The starting design is a 125-residue nanobody directed at the bacterial heme-degrading monooxygenase HmoA. All structures and binding outcomes described here are computed estimates, and none has been measured.

Target sequence: MIVTVFRSRLKDEGRADYFDLAPQMGALAQTMPGYRSHKVFTAEDGERVVIVEFDDEASQHDWSVNPLHVDAKKQGRANFYAEYSVQVCEVRRESRFKAGGS

Starting nanobody: QVQLQESGGGLVQPGGSLRLSCAASGLTSDDFEMGWFRQAPGKEREFVAMIIWITGHTDYADSVKGRFTISRDNGKNTVYLQMDSLKPEDTAVYYCAALYYDEYEDGNNQLDSSWGQGTQVTVSS

The two are predicted to dock like this:
């Protein structure tokens, strides 16, 4: 399993574009073969972290080079990202817990 | 479907105050953020203020810091924008916006956004 960690901060300028584009990229990611999950977190200091999970490296690669996704990253750099970084990680171990109550 | 309803716009003198409200319906969790954008005639829609629901963290555009205050009513999924010391430059249509997760019937989550219809604020002598 491959986990992509995308950390970013937004500018004031173009932030409306982020509100429109971020859901579109989430929807696009869901259409990719090998997609598992996507979640956006915003820290108290305004940093945003997006975690996206794929089955394998090939699936994550196909996402990273998807023309619509590439164009969206270019728009973000031009319009609403002040900064960002991307880490592509292989999961070496996993443990899960879910409290009873469903 | 999240729906947003703005209210509280109007005409005010420079230096005056207004309070905008935005009520959200259809939210299924506290995992969302809401806020305000504005669009003046002939300009792009610009960020004004935002609140992250769970934490209460707020963020403001530099142009409104110290004059505008965003707040929330936890019991009603409602945000407010208190606008003080209004200037002619604050004249715009103000839009409420939300960024949130929808849960589909099959258990999938999807990031989505909603925009209100807008409320006019006019600051004029």
């Amino acid at each position: 399993m491959i986990v992509t960690v995308f950390r970013s901060r937004l500018k004031d300028e173009g932030r409306a574009d982020y509100f429109d584009l971020a859901p579109q990229m989430g929807a696009l990611a869901q259409t990719m073969p090998g997609y598992r999950s996507h979640k956006v977190f915003t820290a108290e200091d305004g940093e945003r972290v997006v975690i996206v999970e794929f089955d394998d490296e090939a699936s994550q690669h196909d996402w990273s080079v998807n023309p619509l996704h590439v164009d969206a990253k270019k728009q973000g750099r031009a319009n609403f990202y002040a900064e960002y970084s991307v880490q592509v990680c292989e999961v070496r171990r996993e443990s899960r817990f879910k409290a009873g109550g469903s | 479907q999240v729906q947003l309803q703005e209210s509280g716009g109007g005409l005010v003198q420079p230096g005056g105050s207004l309070r905008l409200s935005c009520a959200a319906s259809g939210l299924t969790s506290d995992d969302f953020e809401m806020g305000w954008f504005r669009q003046a005639p002939g300009k792009e829609r610009e960020f004004v203020a935002m609140i992250i629901w769970i934490t209460g963290h707020t963020d403001y555009a530099d142009s409104v810091k110290g004059r505008f205050t965003i707040s929330r009513d936890n019991g009603k999924n409602t945000v407010y924008l208190q606008m003080d010391s209004l200037k002619p430059e604050d004249t715009a249509v103000y839009y409420c916006a939300a960024l949130y997760y929808d849960e589909y019937e099959d258990g999938n989550n999807q990031l989505d956004s909603s925009w209100g219809q807008g409320t006019q604020v006019t600051v004029s002598s």

Residues are numbered sequentially along each chain, without an antibody numbering scheme. The nanobody lies against a target helix and neighboring strands. Its Glu33, Phe37, Met50, Ala97 and Leu99 gather around the helix's Phe19, while its Trp115 hydrogen-bonds to target Asp20. Salt bridges join binder Asp31, Glu33 and Asp59 to target Lys39, Arg48 and Arg15, respectively. Each step mutates the nanobody and is compared with the parent sequence, the best design up to that point.

Given Ile52Leu in CDR2 and Leu111Tyr in CDR3, the first variant is expected to roughly equal the parent sequence in binding the target. Leucine rests against target Thr42, as isoleucine does. The larger tyrosine keeps target Ala22 and Pro23 and also reaches His38 and Val40, while binder Leu99 picks up target Tyr18. These extra contacts bring no evident advantage, and neither mutation is kept.

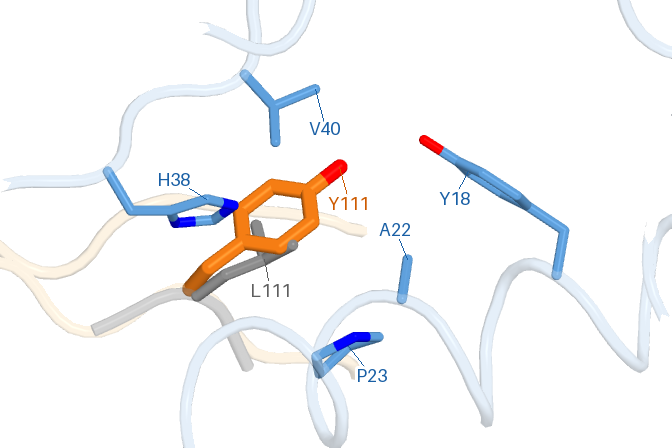
Leu111Tyr near target Ala22, Pro23, His38 and Val40, with the old side chain gray, the new one orange and target residues blue. These views use one predicted model apiece and draw its polar contacts as dashes; the text goes by what most predictions agree on, which may be fewer bonds.

Once Ile52Val, Asp112Arg and Ser113Asn are in the sequence, affinity is predicted to be higher. Valine still meets target Thr42, and CDR3 position 112 only grazes target Pro23 with either charge. Asn113 keeps serine's hydrogen bond to the target's Phe19 backbone, adds one to Asp20, and lies against Phe19 and Pro23. Its amide seems suited to this partly polar, partly greasy helix face, although the step does not isolate its effect. All three mutations enter the parent sequence.

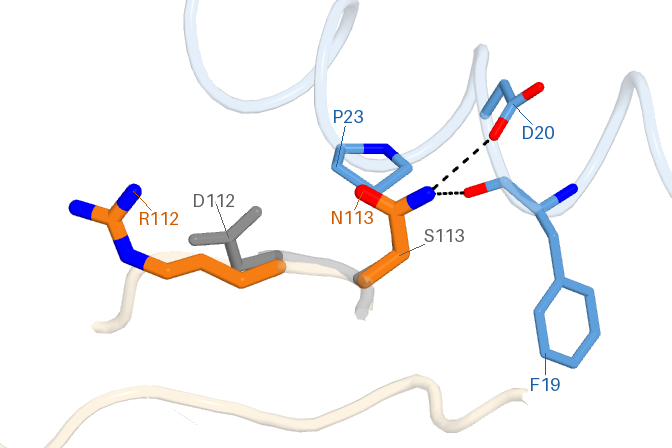
Ser113Asn and Asp112Arg beside target Phe19, Asp20 and Pro23.

The binder with Glu33Ser, Arg112Val and Asn113Trp should bind far less avidly than the parent sequence. No reliable binding pose emerges, so only the parent's contacts offer clues. In CDR1, serine cannot reproduce glutamate's salt bridge to target Arg48, and tryptophan may be too bulky for asparagine's place on the helix. The variant is discarded.

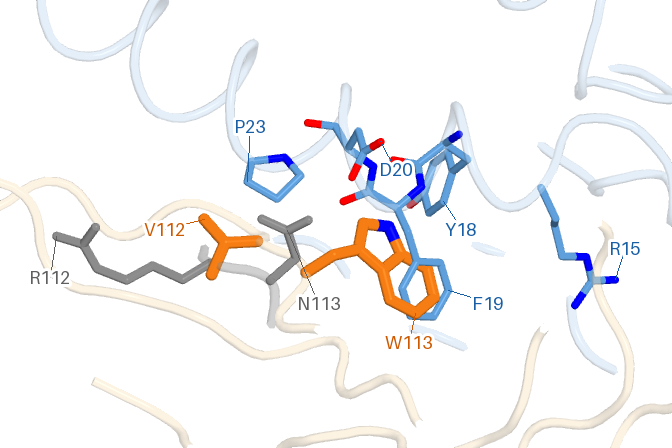
Asn113Trp and Arg112Val laid onto the parent's pose, near target Phe19, Asp20 and Pro23.

The next step, Leu99Ile with Asn108Tyr in CDR3, is a predicted regression from the parent sequence. Isoleucine retains target Phe19 and Pro23, and tyrosine skims target Arg36 from a position that had no steady partner. Binder Glu33, however, trades its contact with target Phe19 for a hydrogen bond to Thr42. Isoleucine's branch near the backbone may disturb the fit around Phe19, though the tyrosine could also be responsible. Both are dropped.

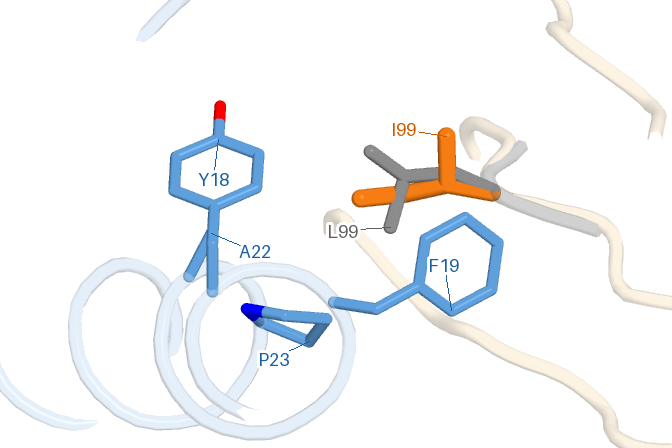
Leu99Ile among target Tyr18, Phe19, Ala22 and Pro23.

The binder bearing Glu33Asp, Val52Lys and Asn109Tyr is predicted to underperform the parent sequence by a wide margin. Its placement on the target is uncertain. Aspartate keeps the negative charge but may be too short to span target Phe19 and Arg48, and lysine puts a long, charged chain where valine met target Thr42. The parent's backbone hydrogen bond from position 109 to target Gln30 cannot be assessed. The parent sequence stands.

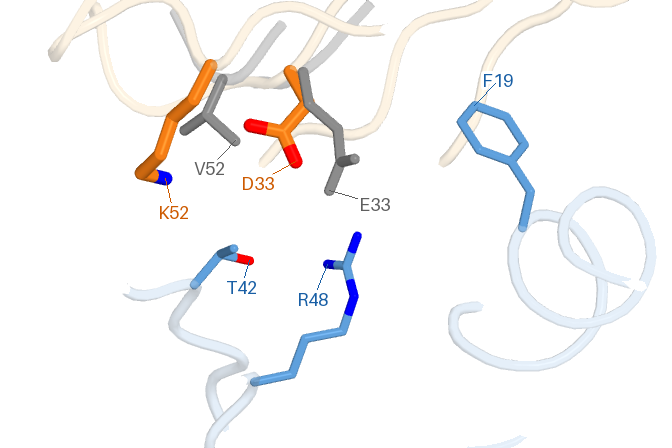
Glu33Asp and Val52Lys near target Phe19, Thr42 and Arg48.

For Glu33Ser with Leu99Lys, computed binding is much lower. The model finds no dependable pose. The pair removes the charge facing target Arg48 and introduces one against the nonpolar Phe19 and Pro23, where shedding water would be costly. Either could explain the loss, and neither is retained.

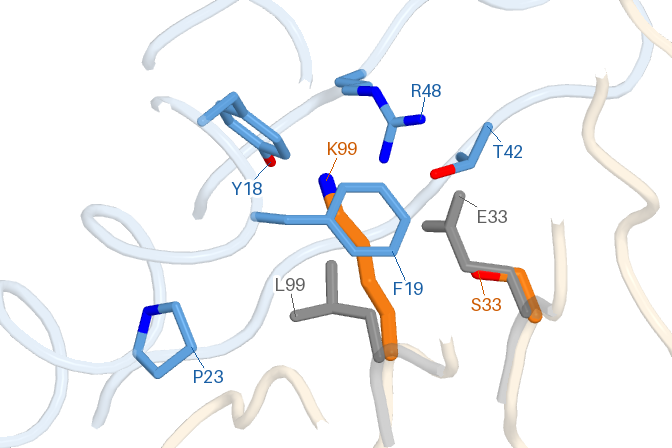
Leu99Lys and Glu33Ser laid onto the parent's pose, near target Phe19, Pro23 and Arg48.

Given Asp59Met, Tyr101Phe and Asn113Phe, the variant is expected to fall far short of the parent sequence. No trustworthy complex forms. Each mutation removes a polar group in use: the CDR2 carboxylate paired with target Arg15, the hydroxyl of a tyrosine bonded to the target's Val40 backbone, and the amide bonded to target Asp20. Nonpolar replacements probably cannot compensate, and the set is rejected.

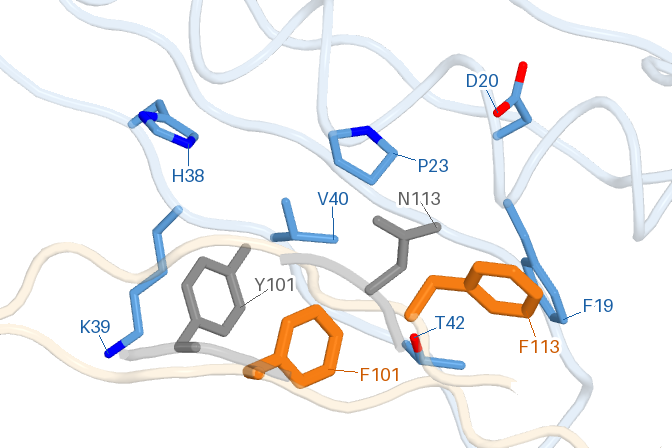
Asn113Phe and Tyr101Phe near target Phe19, Asp20, Lys39 and Val40.

With Val52Met, Ala98Asp and Tyr101Asn in the sequence, predicted affinity is far lower. The pose is again unresolved. Aspartate brings charge to a CDR3 position bordering target Phe19, methionine needs more room at target Thr42, and asparagine gives up the ring that lay on target Lys39. Their effects cannot be separated, and none goes forward.

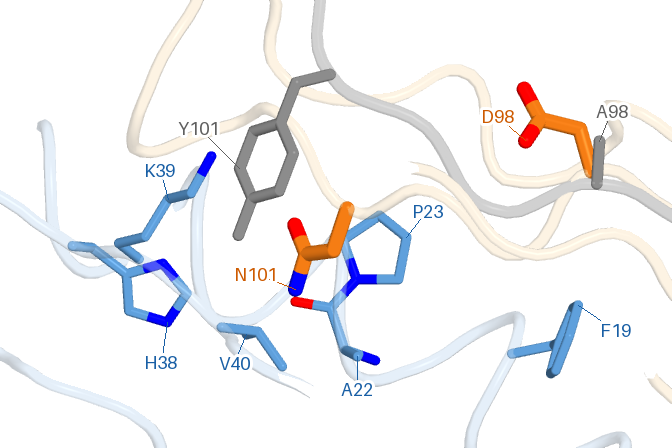
Tyr101Asn and Ala98Asp laid onto the parent's pose, near target Phe19, Lys39 and Val40.

The binder with Glu33Met, Tyr101Arg and Asn108Lys should bind much less avidly than the parent sequence. It has no well-defined position on the target. Methionine resembles glutamate in length but cannot form a salt bridge with target Arg48, and the new positive charges may be repelled by target Lys39 and Arg36. The variant is set aside.

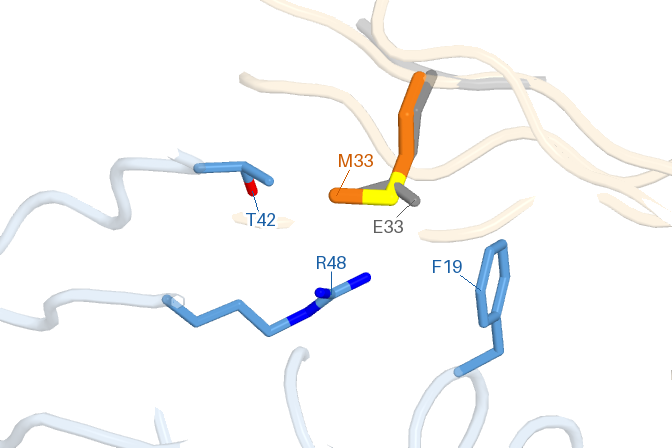
Glu33Met beside target Phe19, Thr42 and Arg48.

Combining Val52Lys, Asp59Trp and Tyr101Glu gives a large predicted regression from the parent sequence. No convincing pose results. Glutamate might in principle pair with target Lys39, but the same variant forfeits the salt bridge to target Arg15 and again places lysine at the Thr42 contact. Nothing is carried forward.

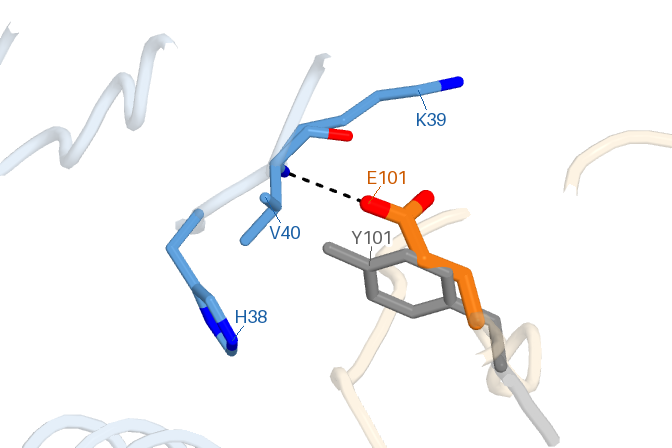
Tyr101Glu beside target His38, Lys39 and Val40.

The binder bearing His57Tyr and Tyr101Gln is predicted to outperform the parent sequence. In CDR2, tyrosine covers the target's Glu44, Asp45 and Gly46 as histidine did, though without the hydrogen bond to the Glu44 backbone. Glutamine preserves the hydrogen bond to the target's Val40 backbone and shifts its packing from Lys39 to Val40. A neutral amide of this length plausibly suits the strand's edge, but the gain belongs to the pair. Both join the parent sequence.

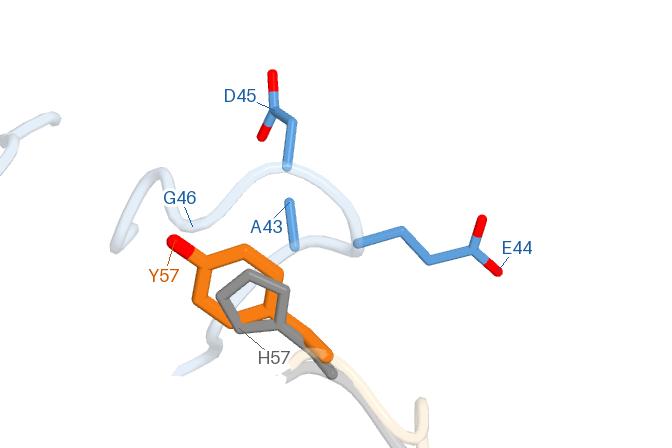
His57Tyr against target Ala43, Glu44, Asp45 and Gly46.

For Ala98Gly, Gln101Leu and Arg112Ile, modelled binding is much lower. Leucine still touches target Val40, but its side chain cannot hydrogen-bond to the backbone there. Positions 98 and 112 remain marginal contacts, although glycine may loosen CDR3. Binder Leu99 gains target Tyr18, while binder Asp59 comes near the like-charged target Asp12. The lost hydrogen bond is a plausible contributor, and the mutations are discarded.

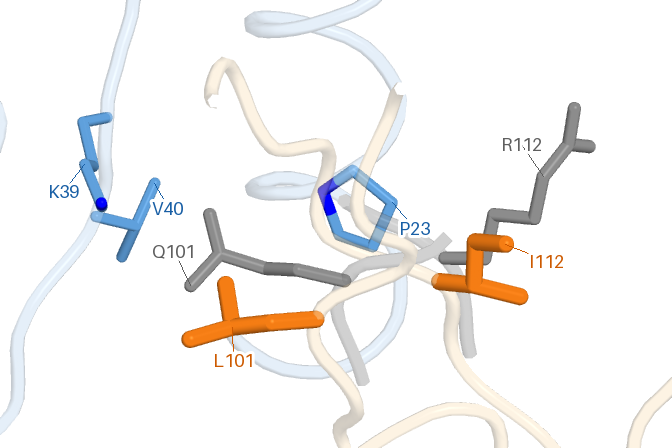
Gln101Leu and Arg112Ile near target Pro23, Lys39 and Val40.

Given Gln101Asn, Asn108Thr and Asn109Trp, the variant is expected to fall short of the parent sequence. The shorter Asn101 still bonds to the target's Val40 backbone but leans on Lys39 instead of Val40. Threonine moves position 108's faint contact from target Gln30 to Arg36 and Ser37, and tryptophan turns a light touch on target Lys39 into firm packing. Binder Asp59 again approaches target Asp12. The parent sequence is retained.

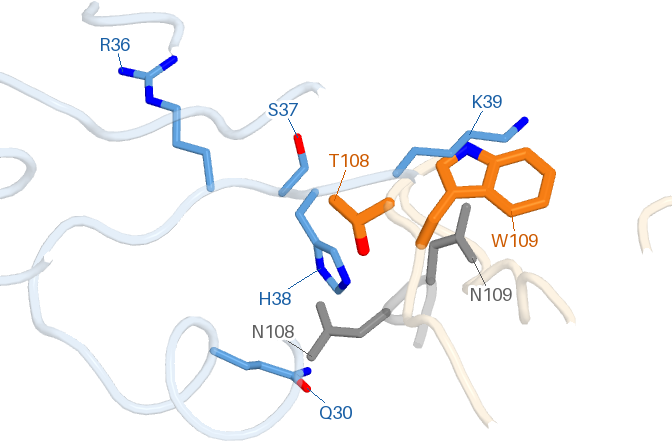
Asn109Trp and Asn108Thr near target Arg36, Ser37 and Lys39.

Once Ala98Tyr, Leu99Gln and Gln110His are in the sequence, affinity is expected to be far lower. Positions 98 and 110 still only brush the target. Gln99 gains a hydrogen bond to the target's Phe19 backbone but loses Pro23. Binder Glu33 leaves target Phe19, binder Asn113 loses its bond to that backbone, and binder Phe47 leaves target Asp12. New hydrogen bonds to target Thr42 and His38 apparently do not repay this disruption, and the variant is dropped.

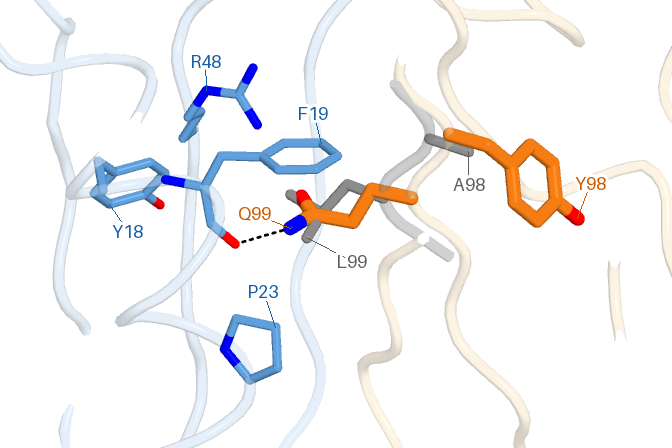
Leu99Gln and Ala98Tyr near target Tyr18, Phe19 and Pro23.

The binder with Asn109Lys, Arg112Ala and Asn113Val should bind less avidly than the parent sequence. Valine keeps the packing on target Phe19 and Pro23 but loses the hydrogen bonds to Phe19 and Asp20. Lysine sets a positive charge beside target Lys39, and binder Gln101 stops packing on target Val40. Position 112 remains peripheral. Lost bonds and repulsion both offer explanations, and none of the mutations is kept.

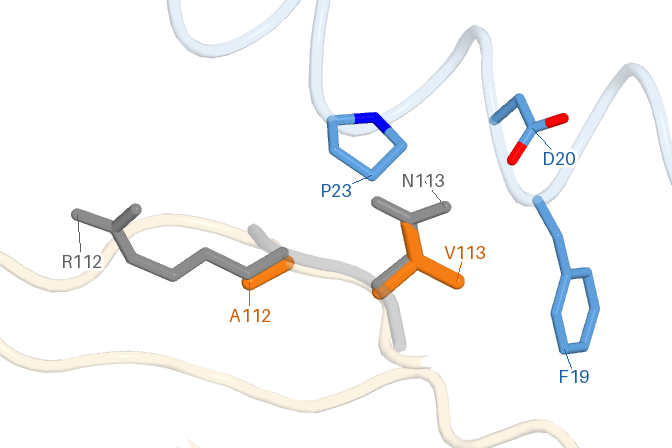
Asn113Val and Arg112Ala beside target Phe19, Asp20 and Pro23.

Asn108Thr with Asn109Trp brings little predicted change from the parent sequence. Threonine rests on target Ser37 and tryptophan on target Lys39, without evident benefit, so the parent sequence stays. The comparison is nevertheless useful: adding Gln101Asn to this same pair lowered predicted binding earlier. That isolates position 101 and suggests that glutamine's extra methylene helps it fit against target Val40.

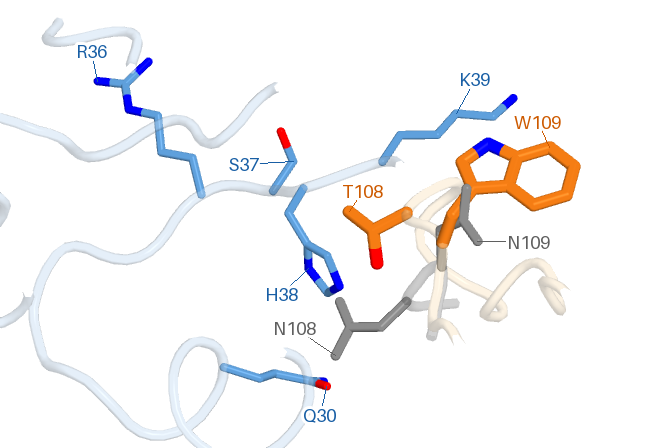
Asn109Trp and Asn108Thr along target Arg36, Ser37, His38 and Lys39.

The binder bearing Gln101Asp and Asn109Ser is predicted to underperform the parent sequence. Aspartate loses both the hydrogen bond and the packing at target Val40 and only skims Lys39. Ser109 takes up hydrogen bonds to the target's His38 and Val40 backbones, and binder Glu103 pairs with target Lys39. These substitutes seem not to make up for glutamine, and both mutations are rejected.

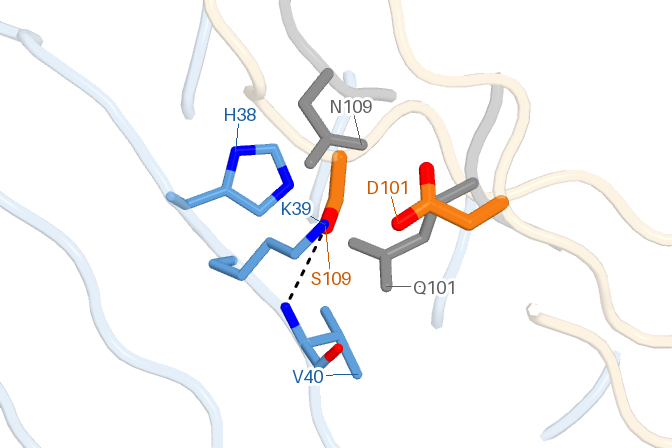
Asn109Ser and Gln101Asp beside target His38, Lys39 and Val40.

For Ser29Asn, Thr58Ile and Asn109Trp, computed binding is higher. Positions 29 in CDR1 and 58 in CDR2 have no steady partner before or after. Tryptophan lies on target Lys39, whose long chain suits an aromatic face, and binder Asp106 gains a salt bridge to target Lys98. Since tryptophan brought no clear gain alongside Asn108Thr, the contacts do not settle which mutation helps. All three enter the parent sequence.

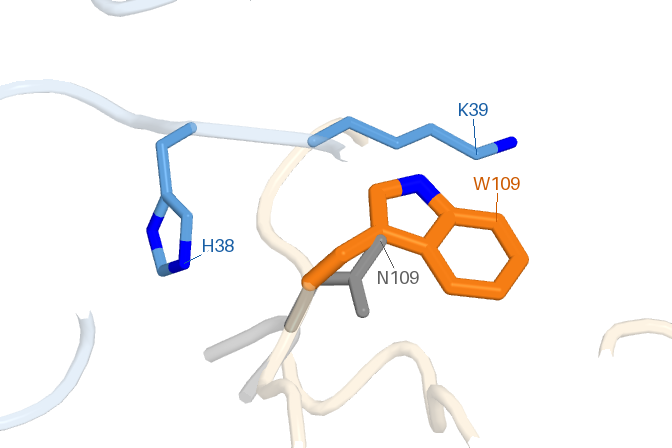
Asn109Trp beside target His38 and Lys39.

Given Tyr57Arg, Asp59Ser and Leu111Val, the variant is expected to fall far short of the parent sequence. Arginine bonds to the target's Asp45 backbone but leaves Glu44, forming no salt bridge with this acidic loop. Serine gives up the salt bridge to target Arg15, a likely cost, while valine keeps target Ala22 and Pro23. Binder Asp62 also loses its backbone bond to target Asp12, and binder Asn113 its packing on target Phe19. The variant is discarded.

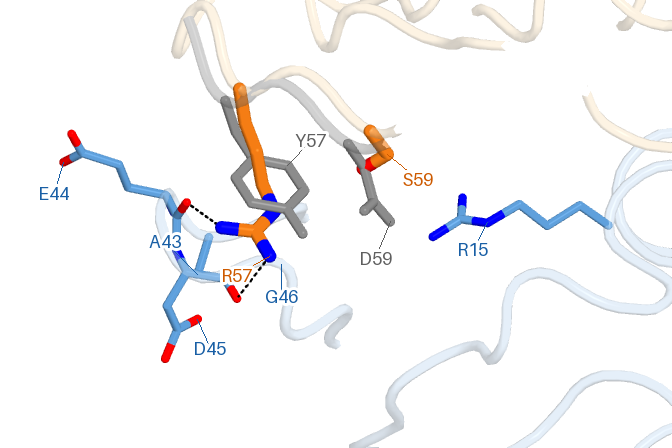
Tyr57Arg and Asp59Ser near target Arg15, Glu44, Asp45 and Gly46.

The best design therefore carries Ser29Asn, Ile52Val, His57Tyr, Thr58Ile, Tyr101Gln, Asn109Trp, Asp112Arg and Ser113Asn. It is predicted to bind far better than the starting nanobody, through a confidently modelled interface.

Final sequence: QVQLQESGGGLVQPGGSLRLSCAASGLTNDDFEMGWFRQAPGKEREFVAMIVWITGYIDYADSVKGRFTISRDNGKNTVYLQMDSLKPEDTAVYYCAALYQDEYEDGNWQLRNSWGQGTQVTVSS

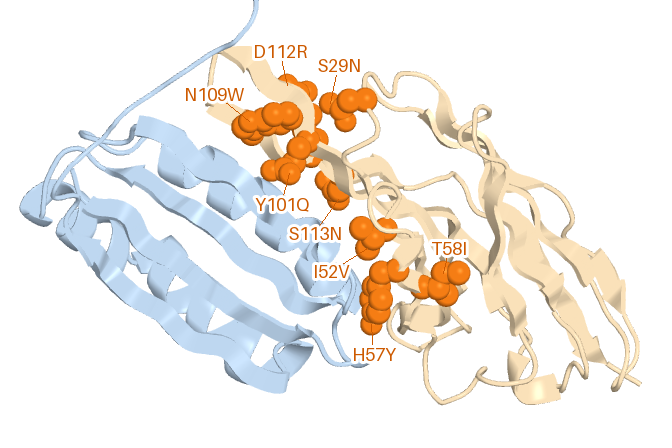
The whole final complex, with the target pale blue, the binder pale orange and side chains that differ from the start as orange spheres.

The predictions favor a binder that encloses target Phe19 and neighboring Pro23 with nonpolar side chains, using Phe37, Met50, Ala97, Leu99, Leu111 and Trp115. Around this core, they favor binder Glu33 opposite target Arg48 and binder Asp59 opposite target Arg15. Every variant that replaces either acid has much lower predicted binding, though always with other mutations present. Neutral amides suit the polar edges: binder Asn113 at target Phe19 and Asp20, and binder Gln101 at target Val40, where the preference over asparagine is directly supported. The favored design also has a compact aliphatic residue at 52 against target Thr42, and aromatic residues at 57 over the target's Glu44 loop and at 109 on target Lys39.

The same predictions argue against charged or polar replacements for binder Leu99, replacing binder Ala98, nonpolar side chains at binder positions 101 and 113, and positive charge beside target Lys39. Added contacts alone do not reliably raise predicted affinity, and the favored changes leave the Phe19 core and its flanking salt bridges intact.